# Shaping a minibinder against an actinomycete carrier protein

The target is a carrier domain-containing protein from Actinomycetes, and the sequence used may be a single domain of it.

Target sequence: MHTLDQTEISNRVLAVLEKRFGDAARALTADADLSDTLPGFDSLAALEYVNSVEGEFGIEVDFVGDDVRHWFSTLGRTTEYVRERVEDMTA

Starting binder, 76 residues: SKTLTIKMSLEGDTVKITLRDDNGNTYVITIRSKNPRKVFKRLMESASAFGLDLLKYEVHLDDELDESFEEVLDNN

Predicted starting complex, target first:
Amino acid sequence: MHTLDQTEISNRVLAVLEKRFGDAARALTADADLSDTLPGFDSLAALEYVNSVEGEFGIEVDFVGDDVRHWFSTLGRTTEYVRERVEDMTA
Amino acid sequence: SKTLTIKMSLEGDTVKITLRDDNGNTYVITIRSKNPRKVFKRLMESASAFGLDLLKYEVHLDDELDESFEEVLDNN
Repeated sequence: MHTLDQTEISNRVLAVLEKRFGDAARALTADADLSDTLPGFDSLAALEYVNSVEGEFGIEVDFVGDDVRHWFSTLGRTTEYVRERVEDMTA
Repeated sequence: SKTLTIKMSLEGDTVKITLRDDNGNTYVITIRSKNPRKVFKRLMESASAFGLDLLKYEVHLDDELDESFEEVLDNN
């Protein structure tokens, strides 16, 4: 069995965003820039988001080595980052 | 400088972090971990990655956490 599929990861990431942003998060496309699209997505909201995703999936984000601003800038990029990190944990 | 209030608690293997800014906005992070020291260190690393290390932090730890986390971080 493959690990989590990309749709499941994306839906769980979206649920994290939905806690703060409600209906605006439900309208997101995979490539929409979160800071441009979600009202109130400031640096503290970004901090909450990244750490909440880390907690949701039990992954460790490399805040020093990875370009976290890039990887967490859209739903699609976050989904791909999580998938790769989850695969690393199970390899 | 602005102040970020950070409250941490540990319930079983889950660390809960509540952040409150000067405007009364509240942010909540929940992480599965039995190591709140590591969680706090990683929170501060993430804060630095988003340019938040210029804030003054007030840190409040639940009674069940190690007292060594009661230090106030000053980024001046």

The site includes a helical stretch bearing target Leu44, Leu47, Glu48 and Asn51, along with Arg20, Val68, Arg69 and loop residues such as Asp42, Glu60 and Phe63. The binder meets it mainly through strand 3 and helix 1. Every structure and binding outcome here is predicted rather than measured. Each step makes one change to the template, the best design so far.

## Strand 3 and the neighboring helix

Step 1. Binder Ile31, on strand 3, only grazes target Asn51 and Gly55. What does Ile31→Phe do?

Prediction: Computed affinity is about the same, and the template stays. The ring rests against target Asn51, apparently adding little.

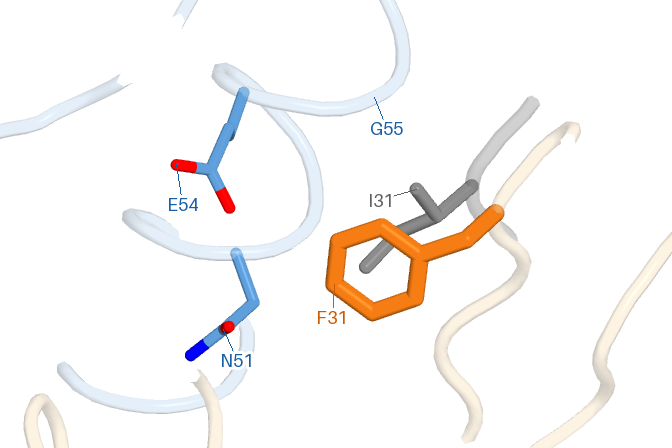
Ile31→Phe beside target Asn51, Glu54 and Gly55, with the old side chain gray, the new one orange and target residues blue. Throughout, dashed lines are the polar contacts of just the one model drawn; the description keeps to bonds found in a majority of the models.

Step 2. Binder Ala47, in helix 1, touches target Leu47. How does Ala47→Leu fare?

Prediction: The modelled interface improves, and this becomes the template. The new leucine still meets target Leu47, which gains binder Ser46 as a partner and loses binder Leu43. A larger nonpolar side chain probably covers it more fully.

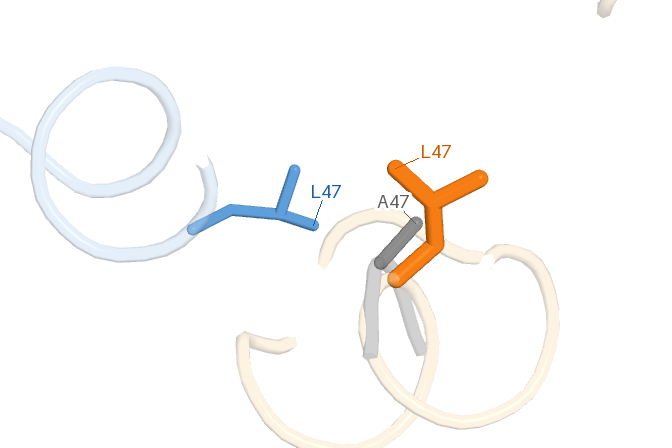
Ala47→Leu in the binder, beside target Leu47.

Step 3. Binder Ile29, on strand 3, lies against target Glu48 and Asn51. What follows from Ile29→Leu?

Prediction: The variant outperforms the template in silico and replaces it. Leucine keeps both contacts and reaches target Leu47, perhaps because it branches farther from the backbone. Hydrogen bonds form from binder Tyr27 to target Asp42 and, through backbone, from binder Thr30 to target Asn51, while those from binder Ser46 and Phe50 disappear.

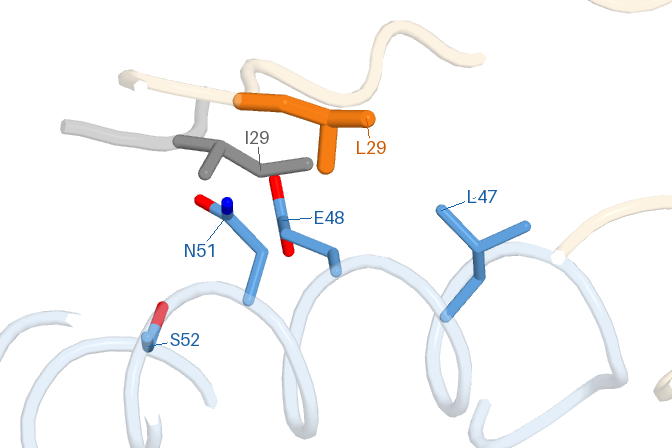
Ile29→Leu with target Leu47, Glu48, Asn51 and Ser52.

Step 4. Binder Val28 makes a backbone hydrogen bond to target Glu48. How does Val28→Ile compare?

Prediction: The calculation has no clear preference, so valine stays. The bond persists, as is reasonable for a contact made by the main chain.

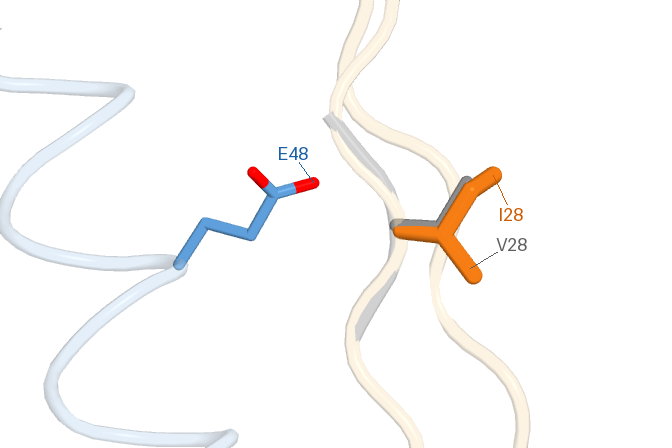
Val28→Ile beside target Glu48.

Step 5. Binder Thr30 bonds through its backbone to target Asn51. What is the effect of Thr30→Arg?

Prediction: Predicted affinity increases, and arginine joins the template. The bond remains, binder Phe50 regains its backbone bond to target Arg69, and binder Arg42 loses a salt bridge to target Glu60. These contacts do not clearly explain the gain.

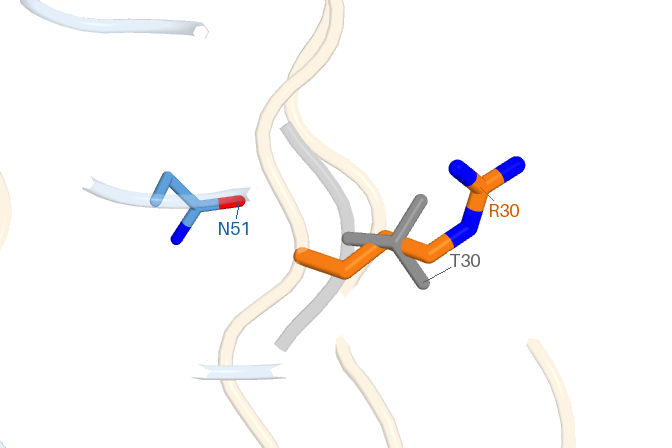
Thr30→Arg beside target Asn51.

## Around target Leu44

Step 6. Binder Tyr27 lies against target Arg20, Leu44, Ala45 and Glu48 and hydrogen-bonds to Asp42. What happens with Tyr27→Leu?

Prediction: The modelled interface deteriorates sharply, and tyrosine stays. Leucine reaches only target Leu44 and Glu48, and binder Thr26 and Val28 lose their backbone bonds to the target. Tyrosine's ring and hydroxyl may together hold the strand in position.

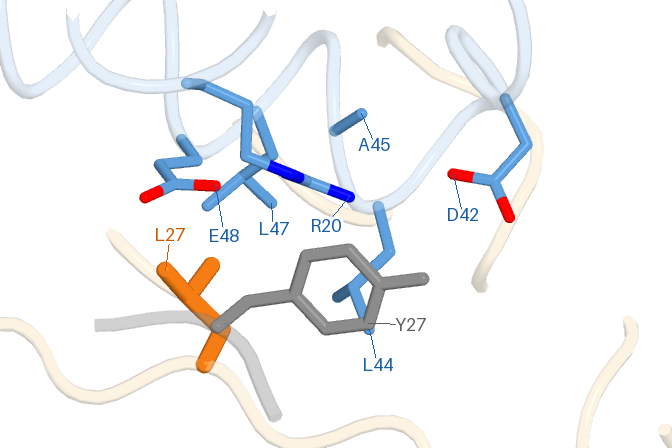
Tyr27→Leu among target Arg20, Asp42, Leu44, Ala45 and Glu48.

Step 7. Binder Leu19, on strand 2, lightly brushes target Leu44 and Leu47. How does Leu19→Arg fare?

Prediction: It is strongly disfavored by the calculation and dropped. No reliable binding arrangement emerges. A longer, charged side chain probably fits poorly in this nonpolar space.

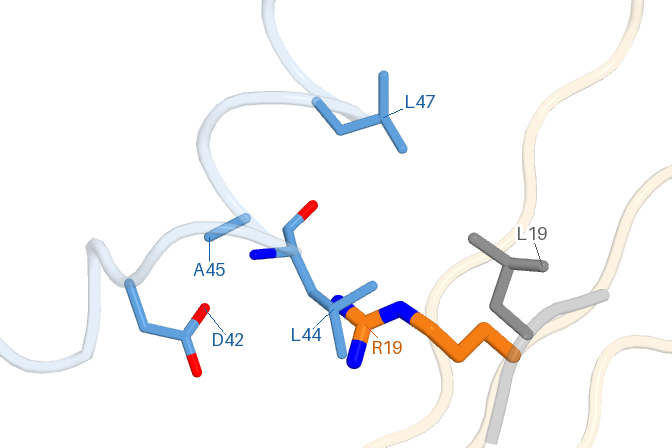
Leu19→Arg overlaid on the template's pose, near target Asp42, Leu44, Ala45 and Leu47.

Step 8. Binder Leu52, in a loop, contacts target Ser43 and Leu44. What does Leu52→Phe do?

Prediction: Predicted affinity decreases steeply, so leucine remains. The ring touches the same two residues, leaving the loss unexplained by contacts alone.

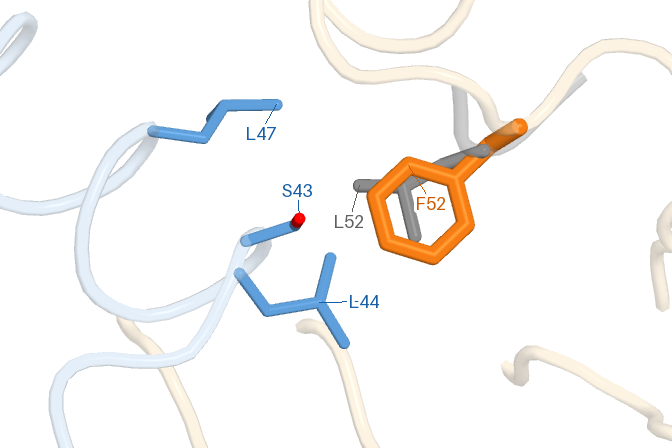
Leu52→Phe near target Ser43, Leu44 and Leu47.

Step 9. Binder Tyr27 bonds to target Asp42 while touching Arg20, Leu44, Ala45 and Glu48. What follows when Tyr27→Phe removes its hydroxyl?

Prediction: The variant underperforms badly in silico and is set aside. The ring keeps its packing partners, but the Asp42 bond goes, as do backbone bonds from binder Val28 and Arg30. Both replacements for tyrosine lack the hydroxyl, suggesting that it helps align strand 3.

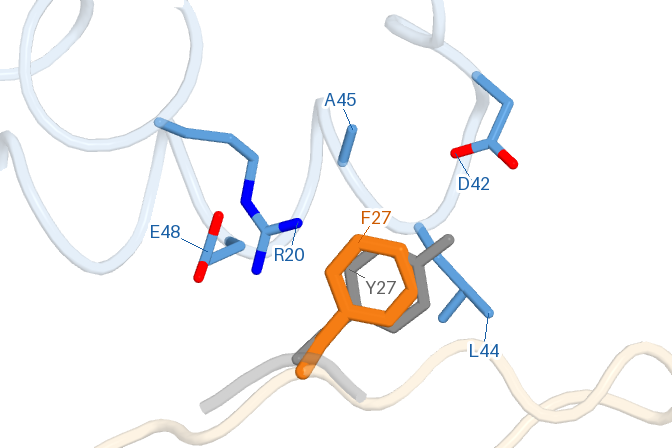
Tyr27→Phe among target Arg20, Asp42, Leu44, Ala45 and Glu48.

## Around target Leu47

Step 10. Binder Leu29 sits against target Leu47, Glu48 and Asn51. How does Leu29→Ser compare?

Prediction: This change is expected to hurt greatly and is not kept. The binder can no longer be placed with confidence. Small, polar serine presumably cannot supply the packing that leucine or isoleucine provides.

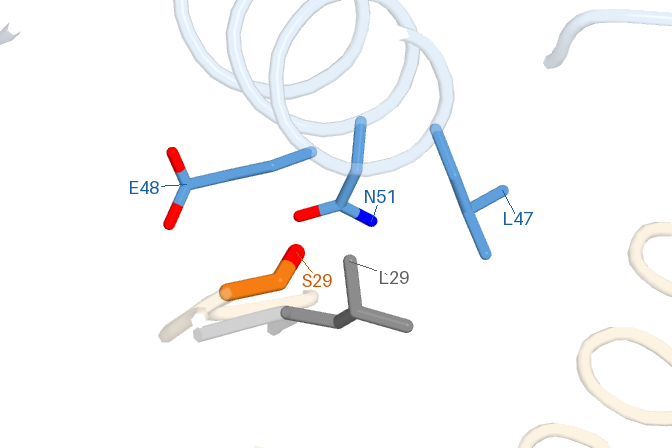
Leu29→Ser overlaid on the template's pose, with target Leu47, Glu48 and Asn51.

Step 11. Binder Leu47 rests on the target's own Leu47. What is the effect of Leu47→Glu in the binder?

Prediction: Predicted affinity decreases sharply, and the template stands. The model yields no dependable complex, plausibly because burying a carboxylate against leucine strips away its water without offering a polar partner.

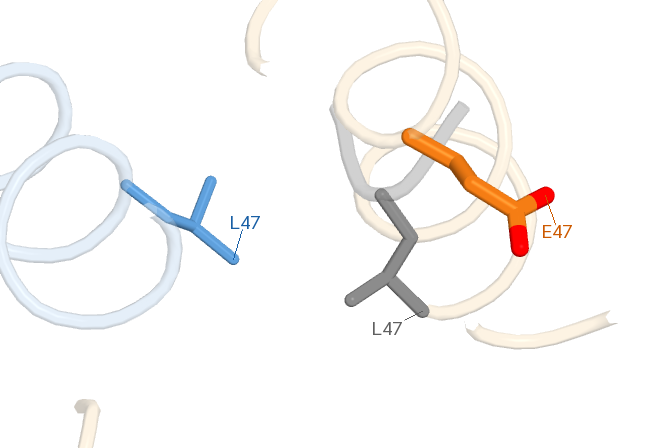
Leu47→Glu in the binder, beside target Leu47.

Step 12. Binder Phe50, in helix 1, contacts target Ala46, Leu47, Val50, Val68 and Arg69, with a backbone bond to the last. What happens with Phe50→Leu?

Prediction: The modelled interface deteriorates, so phenylalanine stays. Leucine retains target Ala46 and Leu47 and makes a backbone bond to Ser43, but loses Val50, Val68 and Arg69. It seems too short to span this patch.

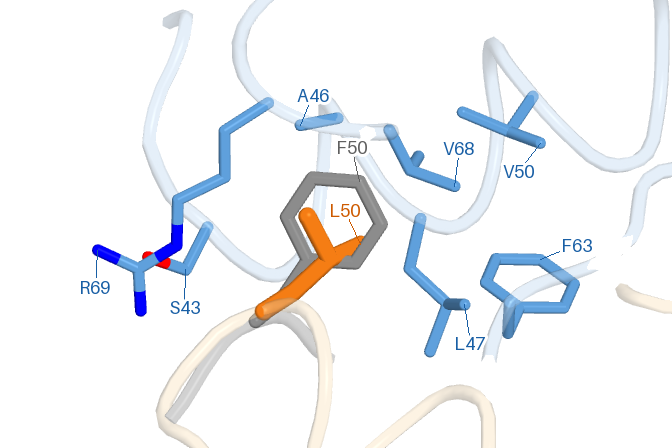
Phe50→Leu among target Ser43, Ala46, Leu47, Val50, Val68 and Arg69.

## Across the binder's sheet and helix

Step 13. Binder Leu4, on strand 1, touches target Leu44. What does Leu4→Lys do?

Prediction: Modelled affinity holds roughly steady, and the template is unchanged. Lysine makes no lasting target contact, which suggests that this leucine's contribution is dispensable.

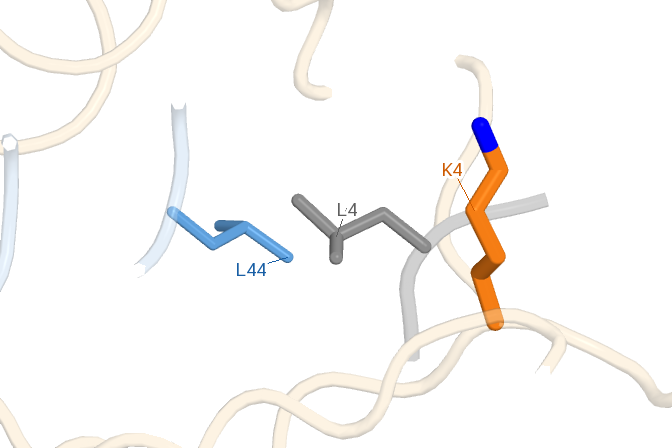
Leu4→Lys near target Leu44.

Step 14. Binder Phe50 spans target Ala46, Leu47, Val50, Val68 and Arg69. How does Phe50→Ile fare?

Prediction: It is disfavored by the calculation and discarded. Isoleucine touches target Ser43, Ala46 and Leu47 but, like leucine, misses Val50, Val68 and Arg69. The ring's reach probably matters beyond its hydrophobicity.

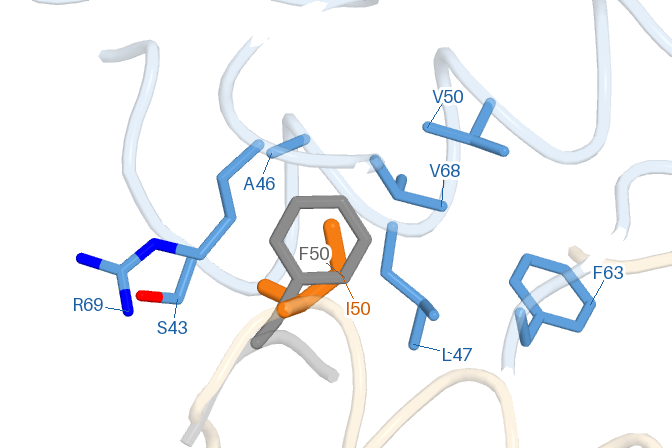
Phe50→Ile among target Ser43, Ala46, Leu47, Val50, Val68 and Arg69.

Step 15. Binder His60, on strand 4, has no persistent target contact. What follows from His60→Ile?

Prediction: The two designs perform about equally in silico, and histidine stays. Isoleucine also lies away from the target, which likely explains the tie.

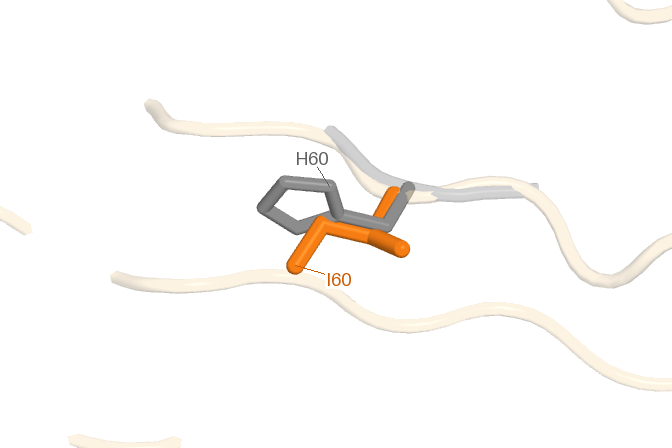
His60→Ile, with no target residue near enough to draw.

Step 16. Binder Leu19 makes only glancing contact with target Leu44 and Leu47. How does Leu19→Phe compare?

Prediction: The change is expected to hurt substantially and is dropped. The ring packs against both leucines, but binder Thr26 and Val28 lose their backbone bonds to target Arg20 and Glu48. Extra bulk may displace strand 3, a size limit that would also fit the arginine result.

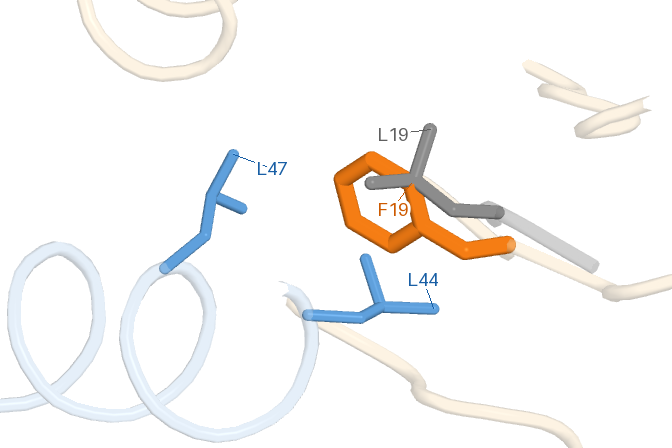
Leu19→Phe beside target Leu44 and Leu47.

## The whole interface

The best design comes from step 5 and carries Ile29→Leu + Thr30→Arg + Ala47→Leu. It far outperforms the starting binder in silico, with a confidently predicted interface.

Final sequence: SKTLTIKMSLEGDTVKITLRDDNGNTYVLRIRSKNPRKVFKRLMESLSAFGLDLLKYEVHLDDELDESFEEVLDNN

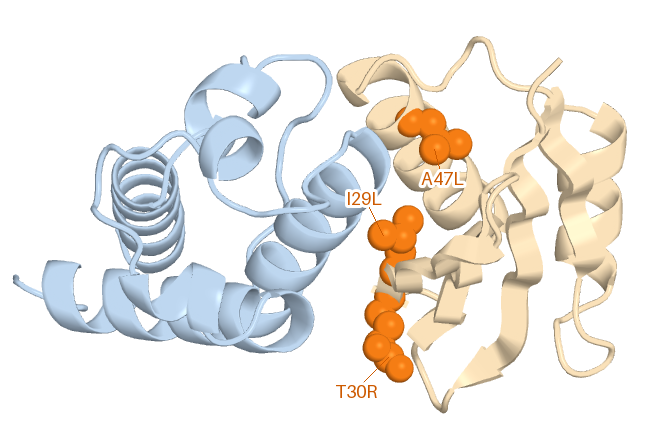
The final complex, with the target pale blue, the binder pale orange and side chains that differ from the start as orange spheres.

The predictions favor a binder that surrounds target Leu47 with well-fitted nonpolar side chains: leucines at binder positions 29 and 47, and phenylalanine at 50, reaching on to target Val68 and Arg69. They also favor tyrosine at binder position 27, bonded to target Asp42, within a strand whose backbone engages target Arg20, Glu48 and Asn51. Arginine is preferred to threonine at binder position 30, for unclear reasons. Binder Lys38 and Arg42 add salt bridges to target Glu60 and Glu54, though neither is tested directly.

Binder positions 4, 28, 31 and 60 tolerate the changes tried. The calculations argue against losing the hydroxyl at binder position 27 or the ring at 50, placing serine at 29 or glutamate at 47, and enlarging the leucines at 19 and 52.